Nanobody edits against the hydrogen peroxide-inducible genes activator

The target is the hydrogen peroxide-inducible genes activator from Pseudomonadota: MTTLNLGNLATFRLVVQRGSFSAAADALGISQPAVSLQVRQLEQFLQTRLLERTGRGIKATAAGMALLAHSGRSIGR

The starting nanobody, numbered sequentially: QVQLVESGGGLVQAGDSLRLSCAASGRIGSRSLMGWFRQALGKEREFVAVITWSGGRTYYTDSVKGRFTISRDNAKNTVYLQMNSLKPEDTAVYYCARIDILRVPGTSEVTLSLYWGQGTQVTVSS

Folding the sequences together gives this model.
Amino acid sequence: MTTLNLGNLATFRLVVQRGSFSAAADALGISQPAVSLQVRQLEQFLQTRLLERTGRGIKATAAGMALLAHSGRSIGR
Amino acid sequence: QVQLVESGGGLVQAGDSLRLSCAASGRIGSRSLMGWFRQALGKEREFVAVITWSGGRTYYTDSVKGRFTISRDNAKNTVYLQMNSLKPEDTAVYYCARIDILRVPGTSEVTLSLYWGQGTQVTVSS
């Protein structure tokens, strides 16, 4: 059993919602390298990539989408 | 205490099917994810498939879509992986995984707990 205490999940969600690391960083009031590090730490913990590049930007992988589906927040948009 | 017990692995030929099972001890929470990872010799462990415990949504890595199906039986606290049209590249130790996502008042928005089974070997010969 392994446990991780995460603001990192909230950061990951925002990166997906905003479609970029820089937009998420602006919304969180932290640097883009800090956002990138938080997402990488989550990926290391789960032993899988959660984001992939597309031709037009960044989107969640299948594993990433599974985490977002669980979030428990209303995604009302 | 969470325990995960896999079964159903074995040696098969390309094109064959196998069904893996993973029984979890205790009740699985509505905010939990259960699924399967695999690790081939000399490679890193990789995501295969996951199902949300509430709602039954399924997600697959691209290389197994259309061939593998994850499902669950809530009454038995069990998740299944039906593996069809097996290929030699599917050869790996398959690990059951459970991810509990809990909101913890105070210090963070959520906490993740990750539990692993002991693994079951799947070998696909050509």

All structures and effects on binding here come from computation, not experiment.

The first mutant combines S108M and L114M in CDR3. S108 has no lasting target contact, while L114 forms a backbone hydrogen bond with target T2 and rests against target F45. The mutant is predicted to bind about as well as the start, which remains the current lead. M114 keeps both interactions and adds target L46, so methionine seems a workable substitute.

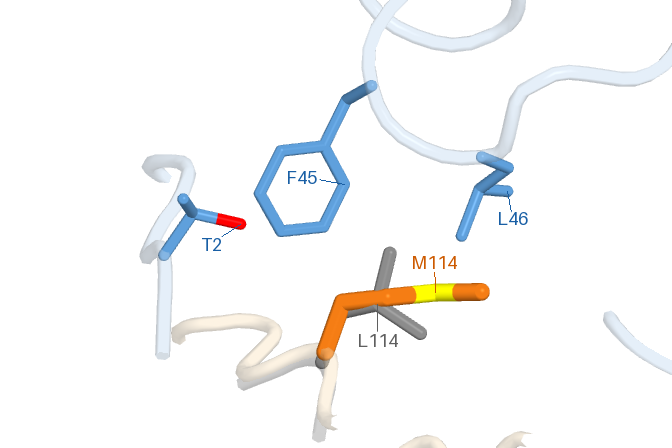
L114M beside target T2, F45 and L46, with the old side chain gray, the new one orange and the target blue. Dashes in these pictures mark polar contacts in a single prediction; the discussion ignores those that don't recur across predictions.

The next mutant carries S32W in CDR1, T52D in CDR2 and S108T. Of the original residues, only S32 reaches the target, grazing H70. Relative to the lead, the modelled interaction is weaker. D52 meets target H70, W32 finds no partner, and the pose shifts, costing binder R31, L33 and L112 contacts. That rearrangement may explain the loss.

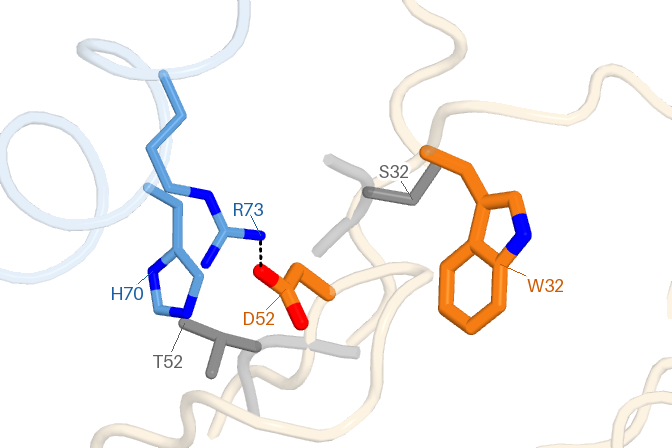
T52D and S32W with target H70 and R73.

L33I in CDR1 comes with S108T and L114M. L33 lies against target L67 and H70, S108 is free, and L114 holds target T2 and F45. These edits weaken predicted affinity. I33 loses target L67, and M114 this time lacks the backbone bond to target T2. Either loss could matter.

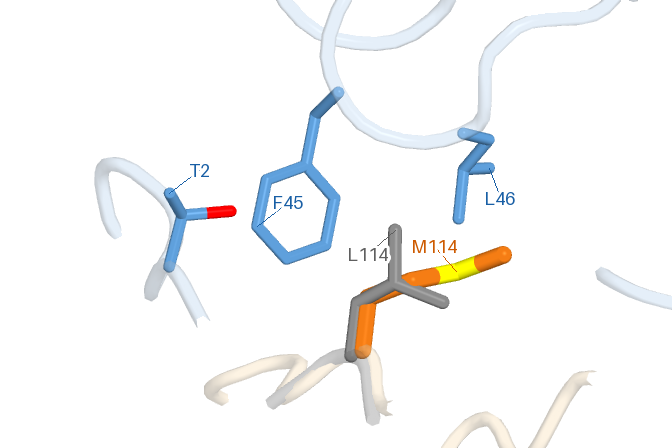
L114M with target T2, F45 and L46.

R31I in CDR1 is paired with G55S in CDR2. R31 touches target H70 and makes a backbone hydrogen bond to it, while G55 has no partner. Predicted affinity rises, and this mutant becomes the current lead. Neither new residue holds the target, though binder F37 now meets target Q47. Weaker mutants gain that contact too, so the improvement is unexplained.

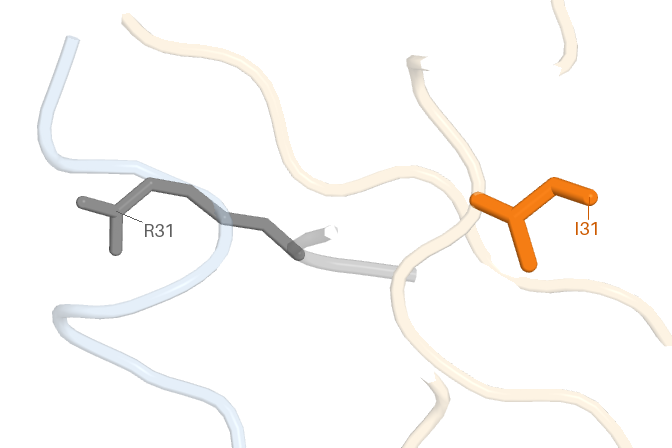
R31I, with the old binder overlaid on the new pose and no target residue near enough to draw.

G29S in CDR1 and I99L in CDR3 are built on this lead. G29 makes no regular contact, and I99 sits against target L46. The mutant is computed to be neither stronger nor weaker, so the lead stands. S29 stays free and L99 keeps target L46, which apparently accepts either hydrophobic shape.

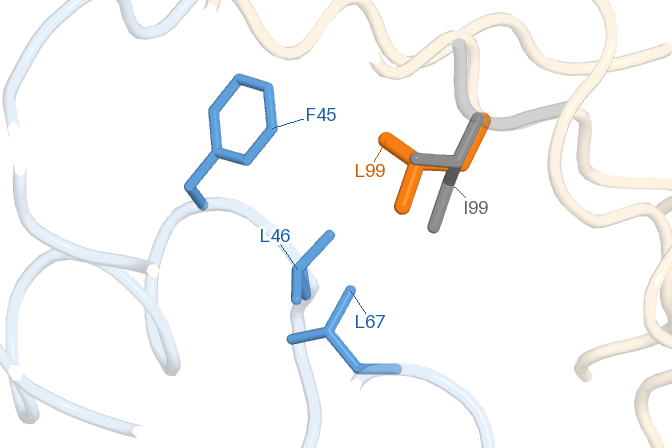
I99L among target F45, L46 and L67.

S32W is next combined with S54R in CDR2. S32 now rests on target H70, and S54 brushes target R73. The pair makes the predicted interaction much weaker. W32 reaches target L9, L67, H70 and S71, but binder L33, F37 and I101 each give up a contact, and R54 has no partner. In this setting, the large ring may crowd its neighbors.

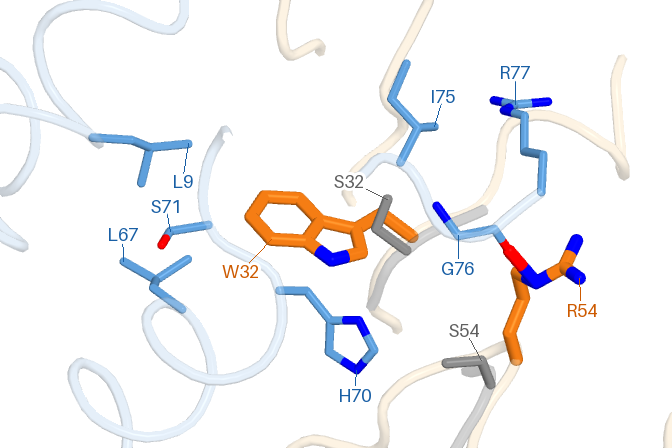
S32W and S54R with target L9, L67, H70, S71 and nearby residues.

L33V and the CDR2 edit Y59K alter adjacent parts of the interface. L33 covers target A66, L67 and H70, and Y59 covers target A62, M65, A66 and A69. Predicted affinity drops sharply, and no reliable binding mode emerges. Valine shortens the reach at 33, and lysine puts a charge against a nonpolar helix face, so either could be responsible.

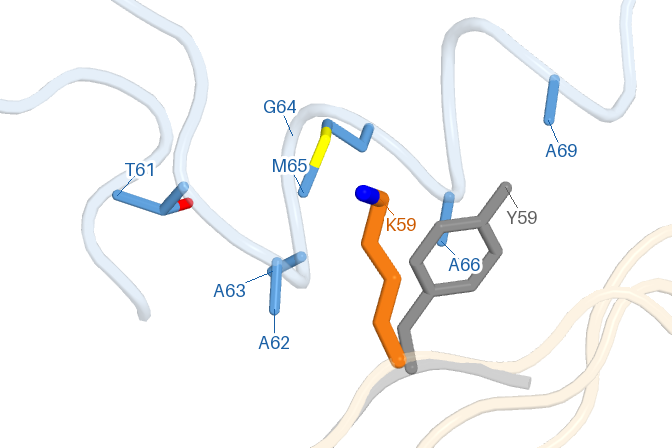
Y59K overlaid on the earlier pose, near target A62, M65, A66 and A69.

Another mutant joins S54R to R103L in CDR3. S54 skims target R73, and R103 lies against target R77. Expected affinity falls relative to the lead. R54 still only skims target R73, while L103 loses touch with the target. The shorter side chain at 103 is a plausible cause, though it is not tested alone.

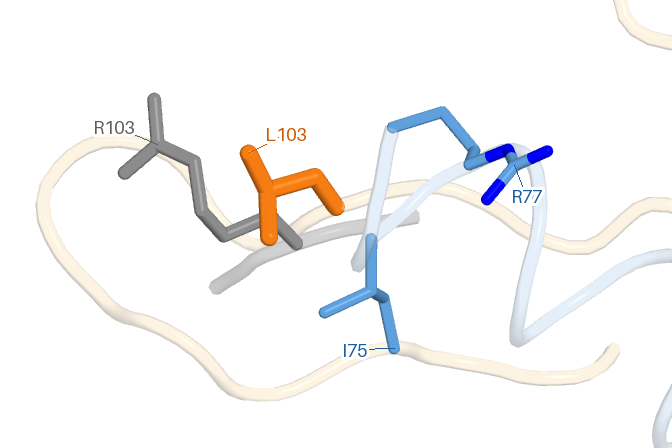
R103L near target I75 and R77.

L33M is tried with I101T in CDR3. L33 contacts target A66, L67 and H70, and I101 contacts target H70. This mutant is predicted to be a far weaker binder. Yet M33 keeps the same partners, and T101 adds target I75. The contacts do not explain the drop, although a smaller, more polar residue at 101 may bury less favorably.

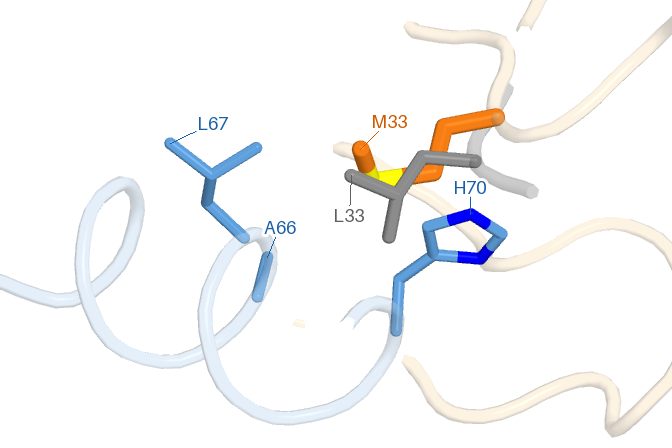
L33M against target A66, L67 and H70.

L112N and L114E both change CDR3. In the lead, L112 lies against target L9 and F45, and L114 touches target F45 and bonds to the T2 backbone. The modelled interaction becomes much weaker, and the nanobody cannot be placed with confidence. An amide and a carboxylate are costly to bury, so they probably suit this hydrophobic patch poorly.

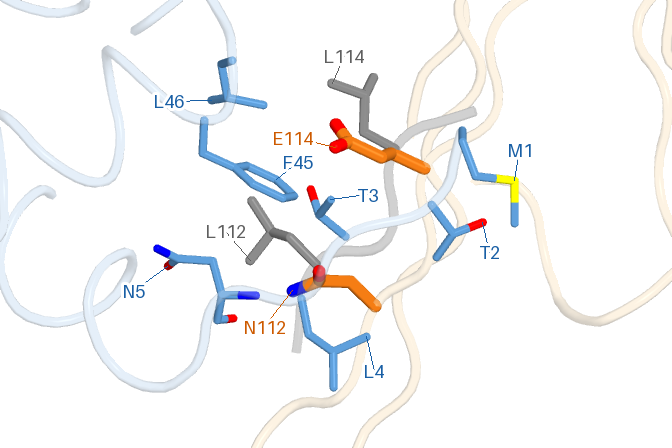
L112N and L114E overlaid on the earlier pose, beside target T2, L4, F45 and L46.

S54R and I99L are joined by T111V in CDR3. S54 grazes target R73, I99 meets target L46, and T111 lightly touches target L4 and N5. The edits leave predicted affinity about as it is, and the lead is unchanged. L99 retains its contact, V111 settles against target N5, and R54 brings a like charge near target R73. Better packing and repulsion may cancel, or both may be minor.

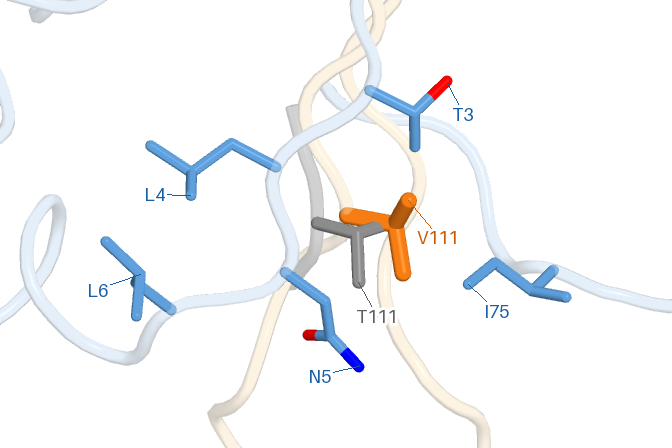
T111V beside target T3, L4, N5, L6 and I75.

I101N, V110E and S113Y all fall in CDR3. I101 touches target H70, V110 touches target I75, and S113 brushes target T2 and T3. Computed affinity falls steeply. E110 lies by hydrophobic target L6 and I75, Y113 meets target M1 and T3, and N101 makes only glancing contacts. As with I101T, a polar residue at 101 is a suspect, but the other edits could contribute.

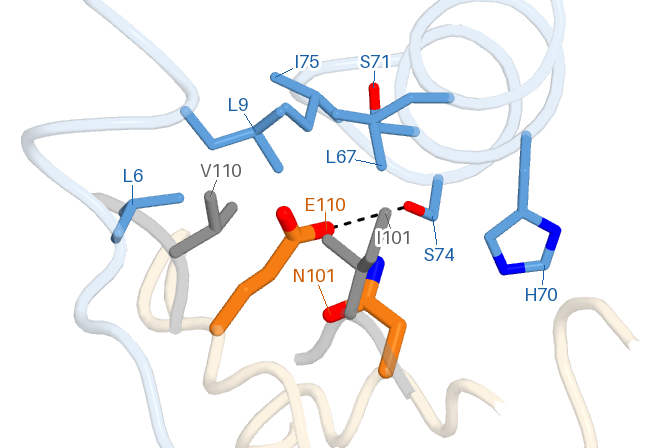
V110E and I101N with target L6, L9, H70, I75 and their neighbors.

S32R and L33V are combined with Y115H in CDR3. S32 meets target H70, L33 spans target A66, L67 and H70, and Y115 has no stable partner. The result is a far weaker predicted binder with no trustworthy pose. Both L33V mutants behave this way, suggesting that valine is too short here, though each carries other edits.

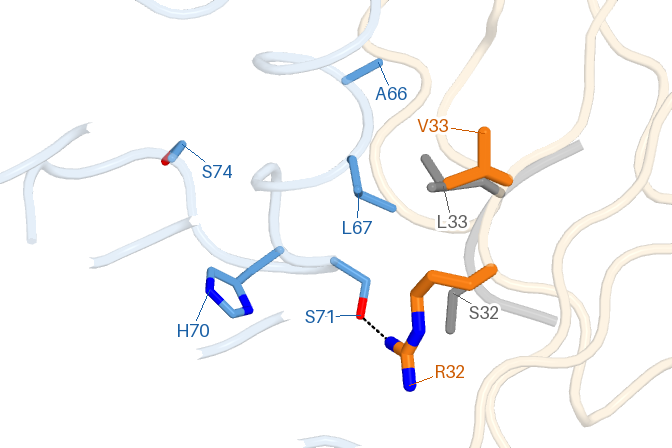
L33V and S32R near target A66, L67, H70, S71 and S74.

The reversion S55G comes with I99L and the CDR3 edit L102R. S55 and L102 have no lasting contacts, while I99 touches target L46. The predicted interaction is about level, so the lead stays. L99 keeps target L46, and G55 and R102 remain free. Since S55 seems dispensable, R31I is the likelier source of the earlier gain.

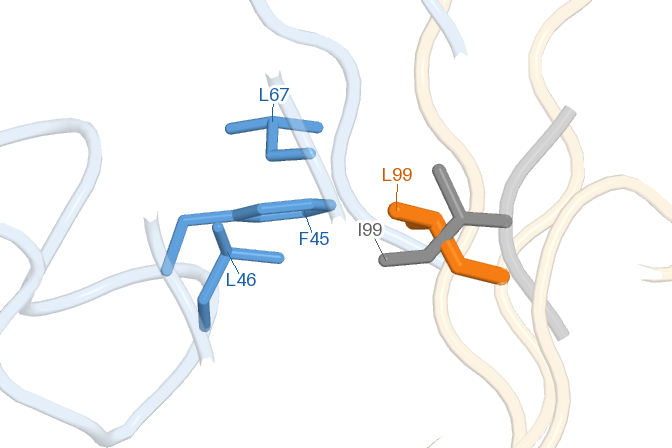
I99L next to target F45, L46 and L67.

S54R and I99L are now tried with V110E. The original residues graze target R73, touch target L46 and touch target I75, respectively. The combination improves predicted affinity and becomes the current lead. E110 lies against target L9 and forms a salt bridge with target R13. R54 meets target S71 and R73 despite the like charge, L99 keeps target L46, and binder T52 gains target A69. S54R and I99L give no gain alongside T111V, which points to V110E. Its salt bridge, absent from the earlier V110E mutant, may be the reason.

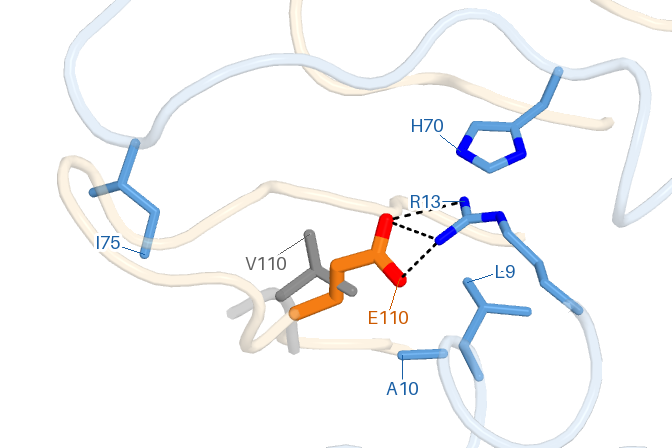
V110E with target L9, A10, R13, H70 and I75.

S32W and T111V are added to this lead. S32 rests on target H70, and T111 brushes target T3, L4 and N5. Predicted affinity rises, making this mutant the current lead. W32 lies against target L9 and L67, V111 against target T3 and L4, and binder E110 and L112 gain target L6. Binder L33 loses its contacts, so the tryptophan appears to take over its hydrophobic role. Both edits appear earlier without benefit, so their value probably depends on the surrounding residues.

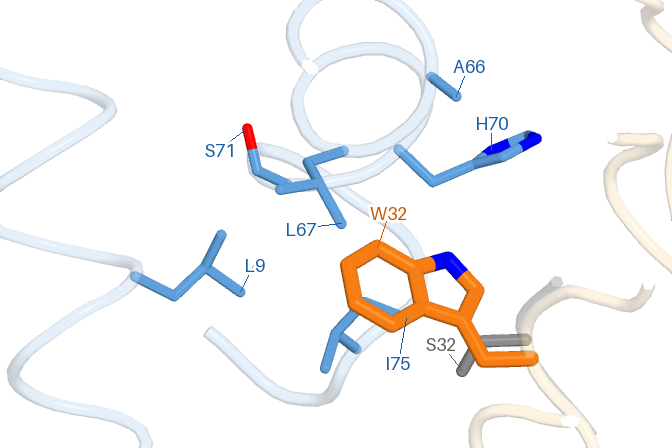
S32W among target L9, A66, L67, H70, S71 and I75.

The best design overall carries R31I, S32W, S54R, G55S, I99L, V110E and T111V. It has a confidently modelled interface and is predicted to bind far better than the start: QVQLVESGGGLVQAGDSLRLSCAASGRIGSIWLMGWFRQALGKEREFVAVITWRSGRTYYTDSVKGRFTISRDNAKNTVYLQMNSLKPEDTAVYYCARLDILRVPGTSEEVLSLYWGQGTQVTVSS

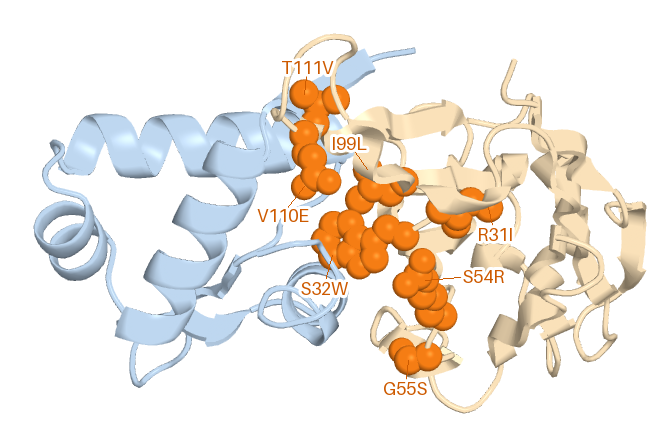
The final complex, with the target pale blue, the binder pale orange and the changed side chains as orange spheres.

The predictions favor a largely hydrophobic interface anchored by backbone pairing. Binder L112 and L114 hydrogen-bond to the backbone of target L4 and T2 while their side chains cover target F45, and V111 lies along the same strand. Position 99 takes leucine or isoleucine against target L46. Binder Y59 and F47 supply aromatic surfaces for the helix around target A62 to A66, while binder F37 and W116 meet target Q47. Target L67 suits a large nonpolar partner, either L33 or, in the right background, W32.

Glutamate at binder 110 is favored in some settings, although its salt bridge to target R13 is not among the final contacts. The predictions argue against polar or charged replacements at binder 59, 101, 112 and 114, and against shortening L33. Each warning rests on mutants with several edits, so no single substitution is established as the cause.